The target is a VapA/VapB family virulence-associated protein from Bacteroidota, possibly a single domain of it: MALSKEHREAAASEAKKFFNGKISDNELNECLTTVKSGSNSVPAQGSFICAVFYWRIHLVQGSKSFTGNAGGIGFVGGGSTNGDIYLASGVSINELLNNTTSFQFNSAAVYLNVNFFDTNSKFLGSYQGGGIGTCPGTGGGTGVWS
The binder is an 80-residue minibinder, and its starting sequence is: SLFSEESLKEQFYEMVDQILPNASEEQKEELLSLYYEFADVMDSGNEEDLKKLLERMGKFLKENFGIEFDVEEVLDFFLQ

Here is the predicted structure of the unmutated complex.
Amino acid sequence: MALSKEHREAAASEAKKFFNGKISDNELNECLTTVKSGSNSVPAQGSFICAVFYWRIHLVQGSKSFTGNAGGIGFVGGGSTNGDIYLASGVSINELLNNTTSFQFNSAAVYLNVNFFDTNSKFLGSYQGGGIGTCPGTGGGTGVWS
Amino acid sequence: SLFSEESLKEQFYEMVDQILPNASEEQKEELLSLYYEFADVMDSGNEEDLKKLLERMGKFLKENFGIEFDVEEVLDFFLQ
Repeated sequence: MALSKEHREAAASEAKKFFNGKISDNELNECLTTVKSGSNSVPAQGSFICAVFYWRIHLVQGSKSFTGNAGGIGFVGGGSTNGDIYLASGVSINELLNNTTSFQFNSAAVYLNVNFFDTNSKFLGSYQGGGIGTCPGTGGGTGVWS
Repeated sequence: SLFSEESLKEQFYEMVDQILPNASEEQKEELLSLYYEFADVMDSGNEEDLKKLLERMGKFLKENFGIEFDVEEVLDFFLQ
């Protein structure tokens, strides 16, 4: 599914606001570039549920599943999406699957973006999917692939 | 990490301050408590505990912030 440029730009803007000095400029720039124009990717499915300040995000890539808990801006709803994980420069899918410990997310109508980081706040990659959803919001939290 | 256990409380409060800038410390503590309870309930999968948690959160949000939602509709999303 082709994702709209408007959704990717909005997700990048929200990610920039979220990180406000929390990660290095180099990692932020890598994240924003990947969110806006990433092309090296693997397919993945996503779903999420939100209850105001609590978000549960689930992704499937191959035989691995990501489960994340986040606090964030939202109301009540959920959704499911199909898309891809776009890998950061020099990051393999195995590094992302093995090392993810935290994430930042952005959701809009029919769009979910999840940006993955390791324990040192190294940006690993960006899930971007489109589908069905009714809960726009942004936030961040922790999660792992298993 | 962005939400390591050492920084989770502080980062959660920062997000709440962006949305509800007038929330008291006690209100933010309750929101964080609800967050942890949701994580636990979702890990266990207990439907009755989830419903009770949604009802408690709904009462809290309505009384403190005027925020309302349909508990049964949310419960249906969680159980799919």

The binder meets a largely hydrophobic, glycine-rich face of the target. Phe18 and Phe19 lie on a target helix; Ile49, Ala51, Tyr54 and a run of glycines, among them Gly71, Gly77 and Gly140, lie on strands; Phe53, Ile73 and Phe117 sit in loops. Two positive residues, Lys22 and Arg56, offer charge to pair with. The starting binder covers this face with its N-terminal loop and four helices. Its Glu14 and Asp43 pair with Lys22 and Arg56, and most of its other contacts are hydrophobic.

All structures and binding outcomes described here are computed, not measured. Each design below is compared with the reference, the best design up to that point.

The first design carries one edit, p.Tyr35Trp. It is predicted to be neutral, and the reference stays as it was. Residue 35 is on the binder's second helix, where Tyr35 packs against the target's Tyr54, Asn69, Ala70 and Gly71 and its side chain hydrogen-bonds to the backbone of Asn69. Trp35 keeps that packing, adds Phe53, and bonds to the backbone of Ala70 instead. Elsewhere, the binder's Met57 loses Ala51. The likely reason for the tie is that both side chains are large aromatics doing much the same job.

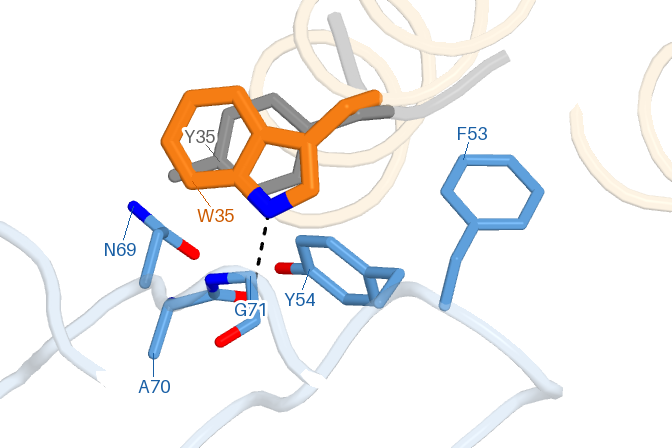
p.Tyr35Trp beside target residues Phe53, Tyr54, Asn69, Ala70 and Gly71, with the old side chain in gray, the new one in orange and the target in blue. Each close-up shows one of several predicted models, with close polar atoms joined by dashes; the description keeps to bonds found in a majority of the models.

The next design combines p.Gln18Phe + p.Ile19Glu + p.Phe78Tyr. Together they are predicted to be harmful, so the reference is unchanged. In the reference, Gln18 on the first helix only grazes the target's Ile73, Ile19 packs on Phe53 and Ile73, and Phe78 on the fourth helix packs on Ile49 and Ala51. The model gives no reliable placement for the edited binder, so its new contacts can't be read. A plausible contributor is Ile19Glu, which sets a negative charge where a greasy side chain had faced two hydrophobic residues, but the three edits are not separated.

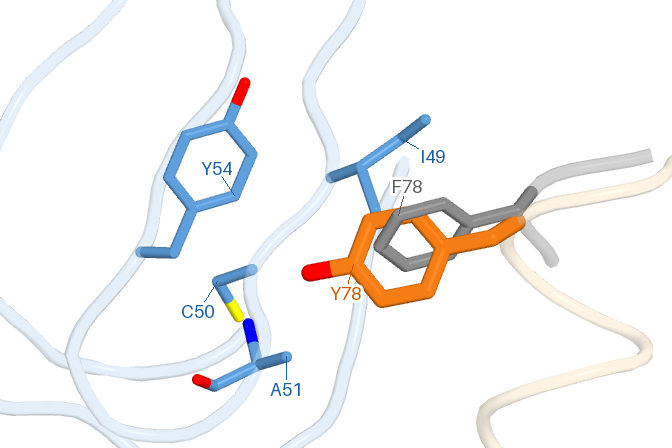
p.Phe78Tyr beside target residues Ile49, Cys50, Ala51 and Tyr54.

Another triple follows: p.Ile19Leu + p.Tyr35Phe + p.Met42Gln. This set is expected to hurt binding, and the reference stands. Ile19 packs on the target's Phe53 and Ile73, Tyr35 has the contacts already described, and Met42, also on the second helix, packs on Tyr54 and Arg56. Again the edited complex has no trustworthy pose. Two of the changes are mild in size and shape; Met42Gln swaps a hydrophobic side chain for a polar one and may matter more, though that is only an inference.

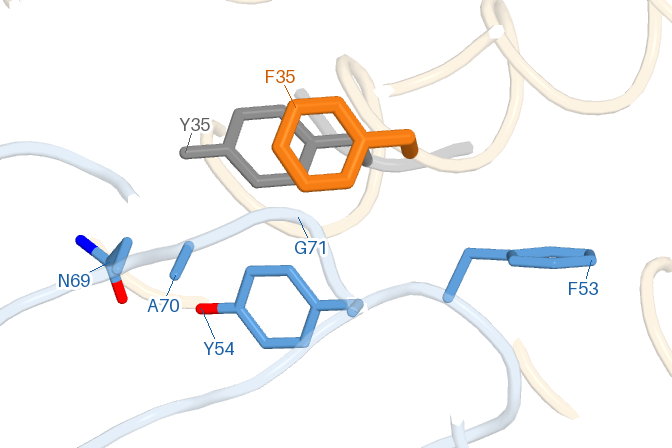
p.Tyr35Phe beside target residues Phe53, Tyr54, Asn69, Ala70 and Gly71.

The following design has p.Ala39Phe + p.Leu54Met. The pair is predicted to be deleterious, and the reference is kept. Ala39 is a small residue on the second helix that packs on the target's Asn69, while Leu54 on the third helix has no lasting contact with the target. No dependable pose comes out for the variant. The sheer bulk of phenylalanine in a spot occupied by alanine is a reasonable suspect, but the data do not isolate it.

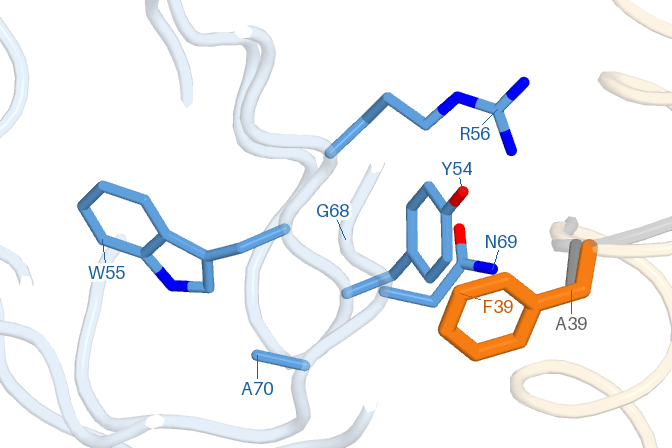
p.Ala39Phe, laid onto the earlier design's pose, near target residues Tyr54, Trp55, Arg56, Gly68, Asn69 and Ala70.

Next come p.Phe3Tyr + p.Leu54Ser. They are predicted to diminish binding, and the reference does not change. Phe3, in the binder's N-terminal loop, packs on the target's Phe18, Gly140 and Gly141; Leu54 again makes no steady contact. The new arrangement can't be modelled with confidence. Tyrosine adds a polar hydroxyl to a hydrophobic contact, and serine removes a hydrophobic side chain from the third helix; either could be at fault.

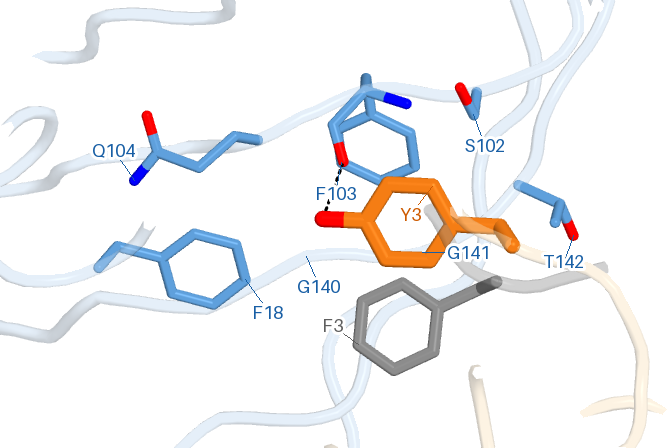
p.Phe3Tyr beside target residues Phe18, Ser102, Phe103, Gln104, Gly140, Gly141 and Thr142.

The next design joins p.Leu8Phe + p.Leu20Trp + p.Tyr35Trp. The trio is predicted to boost binding by a large margin, and it becomes the new reference. Leu8, on the first helix, had no steady contact, whereas Phe8 packs on the target's Gly71. Leu20 packed on Phe53; Trp20 packs on Ile73. Trp35 makes the same contacts as when it was tried alone. Nearby, the binder's Leu34 and Met57 gain Phe53, while Ile19 gives it up. Since Tyr35Trp alone was neutral, the gain probably rests on the other two edits or on the combination, perhaps through added aromatic surface.

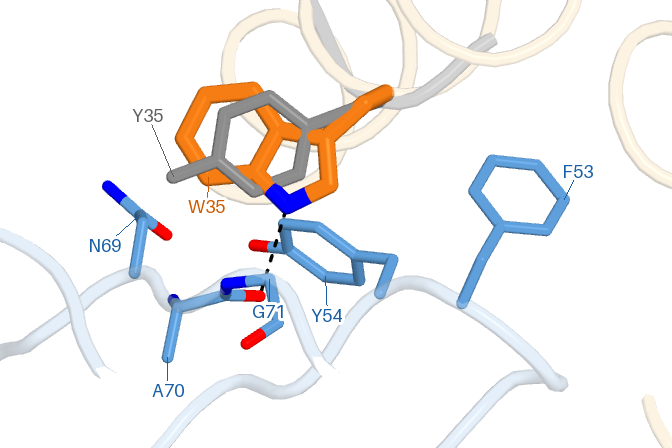
p.Tyr35Trp, within the triple edit, beside target residues Phe53, Tyr54, Asn69, Ala70 and Gly71.

On this reference, a design takes p.Phe12Met + p.Leu61Tyr. It is predicted to be strongly damaging, and the reference holds. Phe12 on the first helix packs on the target's Phe53 and Gly71, and Leu61 on the third helix packs on Val52 and Phe53. With both changed, the model no longer settles on a believable pose. Both edits alter side chains that meet Phe53: one gives up an aromatic ring, the other brings in a larger, more polar group. Which costs more is unknown.

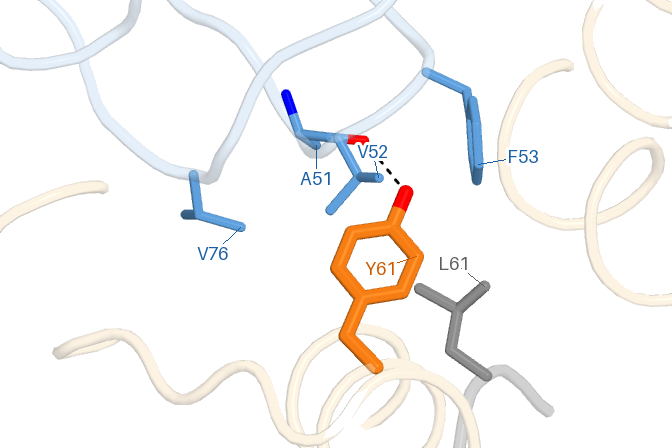
p.Leu61Tyr beside target residues Ala51, Val52, Phe53 and Val76.

The next pair is p.Glu14Lys + p.Met15Arg, neighbors on the first helix. It is expected to hurt badly, so the reference remains. Glu14 forms a salt bridge with the target's Lys22, and Lys14 has no steady contact. Met15 packs on Gly71 and Gly72, while Arg15 merely brushes Ile73 and Thr138. A likely reason is charge: two new positive groups arrive near a positive lysine, and a hydrophobic contact goes with them. The shares of the two edits can't be told apart.

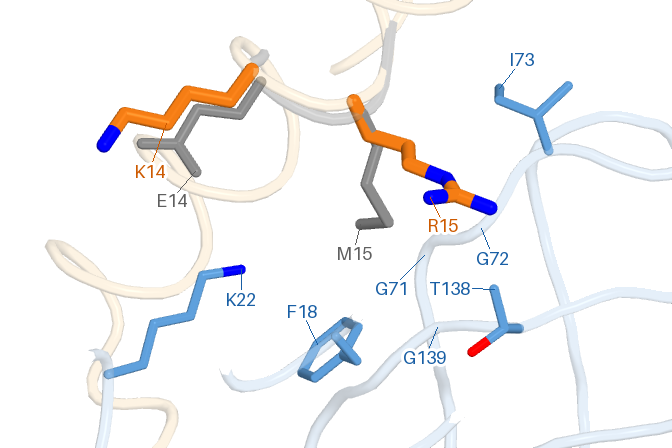
p.Met15Arg and p.Glu14Lys near target residues Phe18, Lys22, Gly71, Gly72, Ile73, Thr138 and Gly139.

Now a single edit, p.Phe3Ile. It is predicted to be highly deleterious, and the reference is retained. In the current reference, Phe3 packs on the target's Phe18, Ser102, Gly140 and Gly141. Ile3 keeps Ser102 and Gly141 and picks up Thr142, but loses Phe18 and Gly140. With nothing else changed, the penalty belongs to this edit. Isoleucine is smaller and has no ring, which probably leaves it a poor partner for the aromatic Phe18.

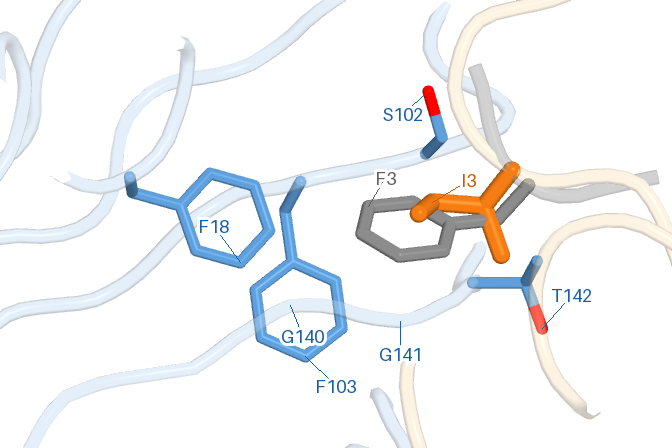
p.Phe3Ile beside target residues Phe18, Ser102, Phe103, Gly140, Gly141 and Thr142.

Another single edit comes next, p.Val74Ala, on the fourth helix. It is predicted to be beneficial and becomes the new reference. Val74 packs on the target's Val76; Ala74 hardly reaches it. Elsewhere, the binder's Phe78 gains Cys50 and Ser1 loses its packing on Thr119. The contacts do not explain the improvement, since the edited residue touches the target less than before. What the result does show is that the valine contact was not needed.

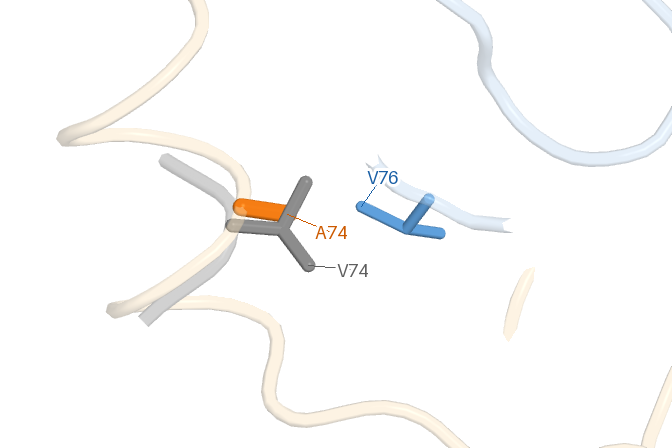
p.Val74Ala beside target residue Val76.

The next design carries p.Gln11Met + p.Phe77Leu. The two together are predicted to be helpful, and both are carried forward in a new reference. Gln11, on the first helix, lightly touched the target's Phe18 and Lys22; Met11 packs on Phe18 and Gly140. On the fourth helix, Leu77 keeps the contact Phe77 had with Gly77. Ser1 also gains a backbone hydrogen bond with Thr119, Leu2 gains Ser102 and Phe12 regains Gly71, while Phe3 loses Ser102. Methionine's hydrophobic chain probably suits Phe18 better than glutamine's polar one, though the edits were not tested apart.

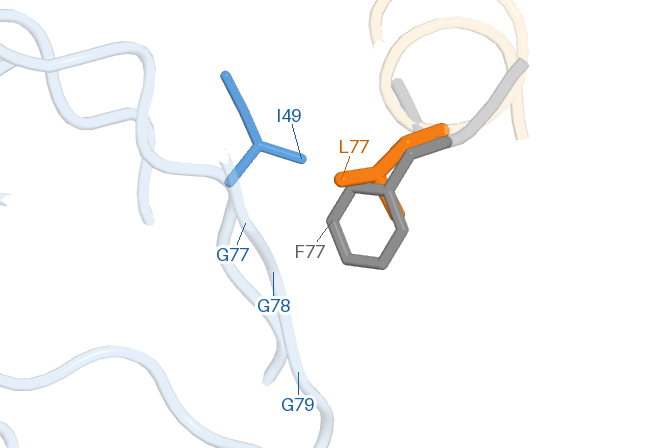
p.Phe77Leu beside target residues Ile49, Gly77, Gly78 and Gly79.

Position 35 returns in p.Trp35Phe. This edit is predicted to be tolerated, with no real change, and the reference keeps Trp35. Phe35 still packs on the target's Phe53, Tyr54, Asn69, Ala70 and Gly71, but the side-chain hydrogen bond to the backbone of Ala70 is gone. The binder's Ala39 gains Asn69. The tie suggests that aromatic packing matters more here than the hydrogen bond.

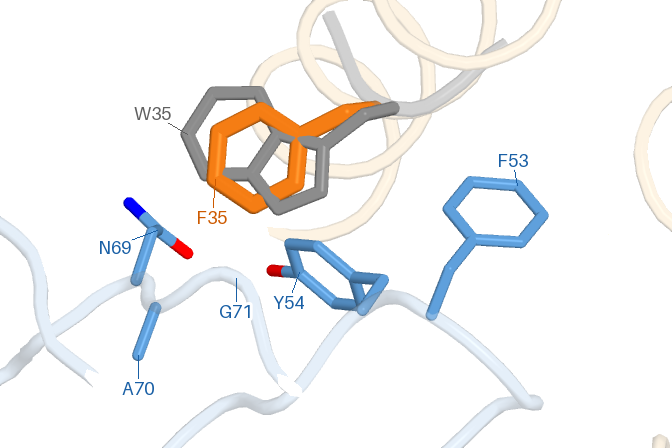
p.Trp35Phe beside target residues Phe53, Tyr54, Asn69, Ala70 and Gly71.

Three edits share the following design: p.Phe12Leu + p.Met15Gln + p.Phe78Pro. They are predicted to be severely harmful, and the reference stays. Leu12 holds on to the target's Gly71 but loses Phe53. Gln15 trades packing on Gly71, Gly72 and Gly139 for side-chain hydrogen bonds to the backbones of Ile73 and Thr138. Pro78 keeps Ile49 and drops Cys50, Ala51 and Val76. The likely common thread is lost hydrophobic contact, and proline also tends to disrupt a helix. No single edit can be blamed.

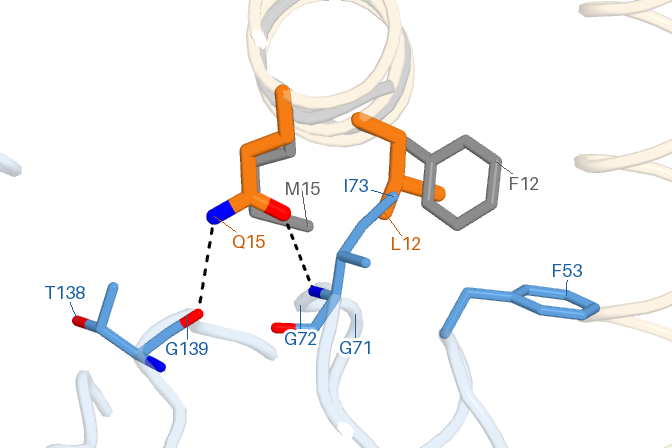
p.Met15Gln and p.Phe12Leu near target residues Phe53, Gly71, Gly72, Ile73, Thr138 and Gly139.

The next design has only p.Phe8Tyr. It is predicted to be damaging, and the reference keeps Phe8. Phe8 packs on the target's Gly71; Tyr8 instead hydrogen-bonds through its side chain to the backbone of Gly71 and packs on Gly141. Ala39 again gains Asn69. On paper the contacts look no poorer, so they don't explain the loss. One possibility is that the added hydroxyl is costly to place in a largely hydrophobic setting.

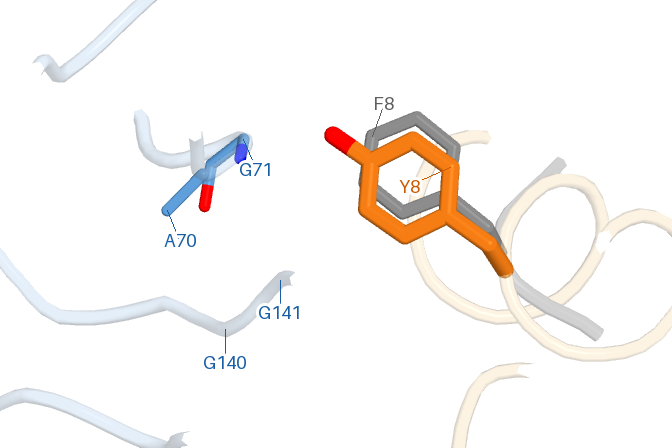
p.Phe8Tyr beside target residues Ala70, Gly71, Gly140 and Gly141.

Then come p.Leu34Ile + p.Ala74Val. This pair is expected to hurt, and the reference is unchanged. Leu34, on the second helix, packs on the target's Phe53, a contact Ile34 does not keep. Val74 packs on Val76 once more. Around them, Met11 gains Gly71, but Phe12 loses Gly71, Leu61 loses Phe53 and Phe69 loses Val76. The result agrees with the earlier benefit of alanine at 74, though the lost Leu34 contact may contribute as well.

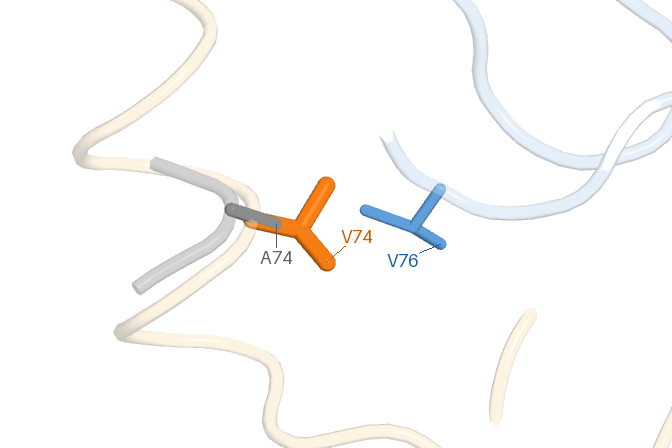
p.Ala74Val beside target residue Val76.

A lone edit on the first helix follows, p.Glu14Ser. It is predicted to be harmless, neither better nor worse, and the reference keeps Glu14. The salt bridge to the target's Lys22 disappears, and Ser14 has no lasting contact of its own. The bridge therefore seems to add little, perhaps because it is offset by the cost of drawing both charges out of water.

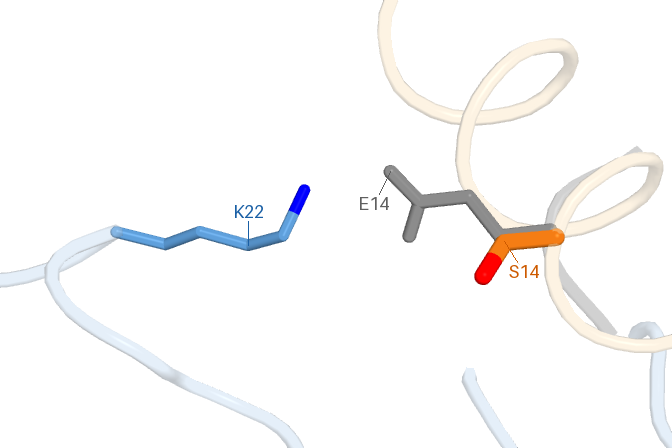
p.Glu14Ser beside target residue Lys22.

The next design pairs p.Leu2Phe + p.Asp43Asn. It is predicted to be disadvantageous, and the reference is kept. In the N-terminal loop, Leu2 packs on the target's Phe19, Ser102, Phe103 and Phe117, and its backbone hydrogen-bonds to Ser102. Phe2 gains Ile23 but loses Phe103, and its backbone bond moves to Ser121. On the second helix, Asp43 has a salt bridge with Arg56, which Asn43 reduces to a hydrogen bond; Ala39 gains Asn69. The lost charge pairing and the bulkier residue 2 are both candidates.

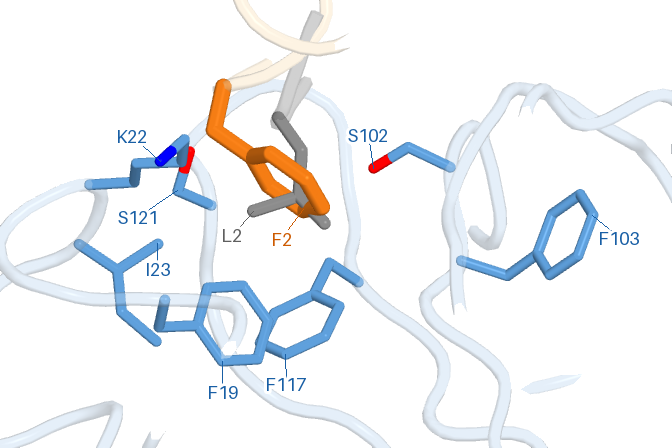
p.Leu2Phe beside target residues Phe19, Lys22, Ile23, Ser102, Phe103, Phe117 and Ser121.

Another design carries p.Leu2Thr + p.Leu34Tyr + p.Ala39Leu. The set is predicted to be very harmful, and the reference stands. Thr2 loses all of Leu2's packing and its backbone bond, keeping just a hydrogen bond to the target's Ser121. Tyr34 still packs on Phe53, and Leu39 packs on Asn69, where Ala39 had only light contacts with Tyr54, Arg56 and Asn69. The clearest loss is at position 2, where a small, more polar side chain replaces a hydrophobic one among phenylalanines, but the edits were made together.

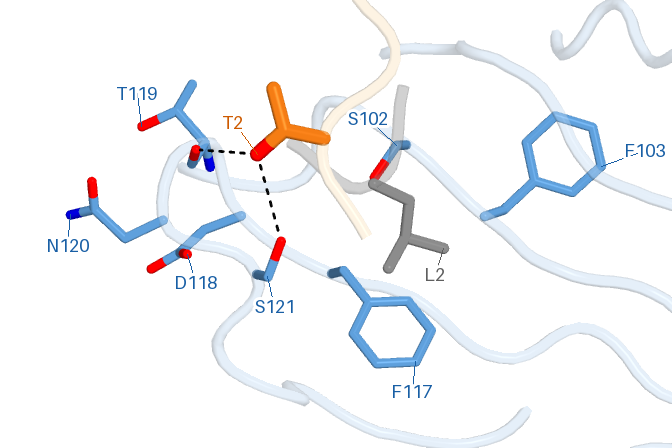
p.Leu2Thr beside target residues Ser102, Phe103, Phe117, Asp118, Thr119, Asn120 and Ser121.

That was the last trial, and the overall best is the reference carrying p.Leu8Phe, p.Gln11Met, p.Leu20Trp, p.Tyr35Trp, p.Val74Ala and p.Phe77Leu. It is predicted to bind far better than the start, with a confidently modelled interface: SLFSEESFKEMFYEMVDQIWPNASEEQKEELLSLWYEFADVMDSGNEEDLKKLLERMGKFLKENFGIEFDVEEALDLFLQ

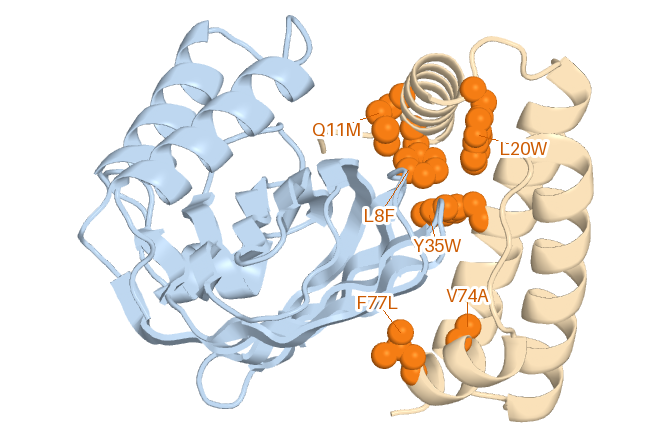
The whole final complex, with the target in pale blue, the binder in pale orange and the side chains that differ from the start as orange spheres.

What the predictions favor for this target is a mostly hydrophobic binder with aromatics in chosen places. The firmest lessons come from single edits. Position 3 wants phenylalanine against Phe18 and the nearby glycines, not isoleucine. Position 8 favors phenylalanine over tyrosine. Position 35 accepts tyrosine, tryptophan or phenylalanine about equally, so a large aromatic seems to be enough. Position 74 does better with alanine than with valine.

Other lessons are softer, because edits came together. Leucine at 2, phenylalanine at 12 and 78, methionine at 15 and leucine at 34 and 61 are all best left alone, as every design that changed them was predicted to do worse. Methionine at 11, leucine at 77 and tryptophan at 20 came in with winning sets. Bulk at position 39 appeared only in losing ones.

Charge needs care. Glutamate at 14 can become serine without a predicted cost, but lysine there, beside an arginine at 15, went with a large loss near Lys22. Aspartate at 43 is worth keeping opposite Arg56, though its own value was never isolated. Above all, the predictions advise against putting polar or charged groups where the binder meets the target's phenylalanines and glycines, even when they offer a new hydrogen bond.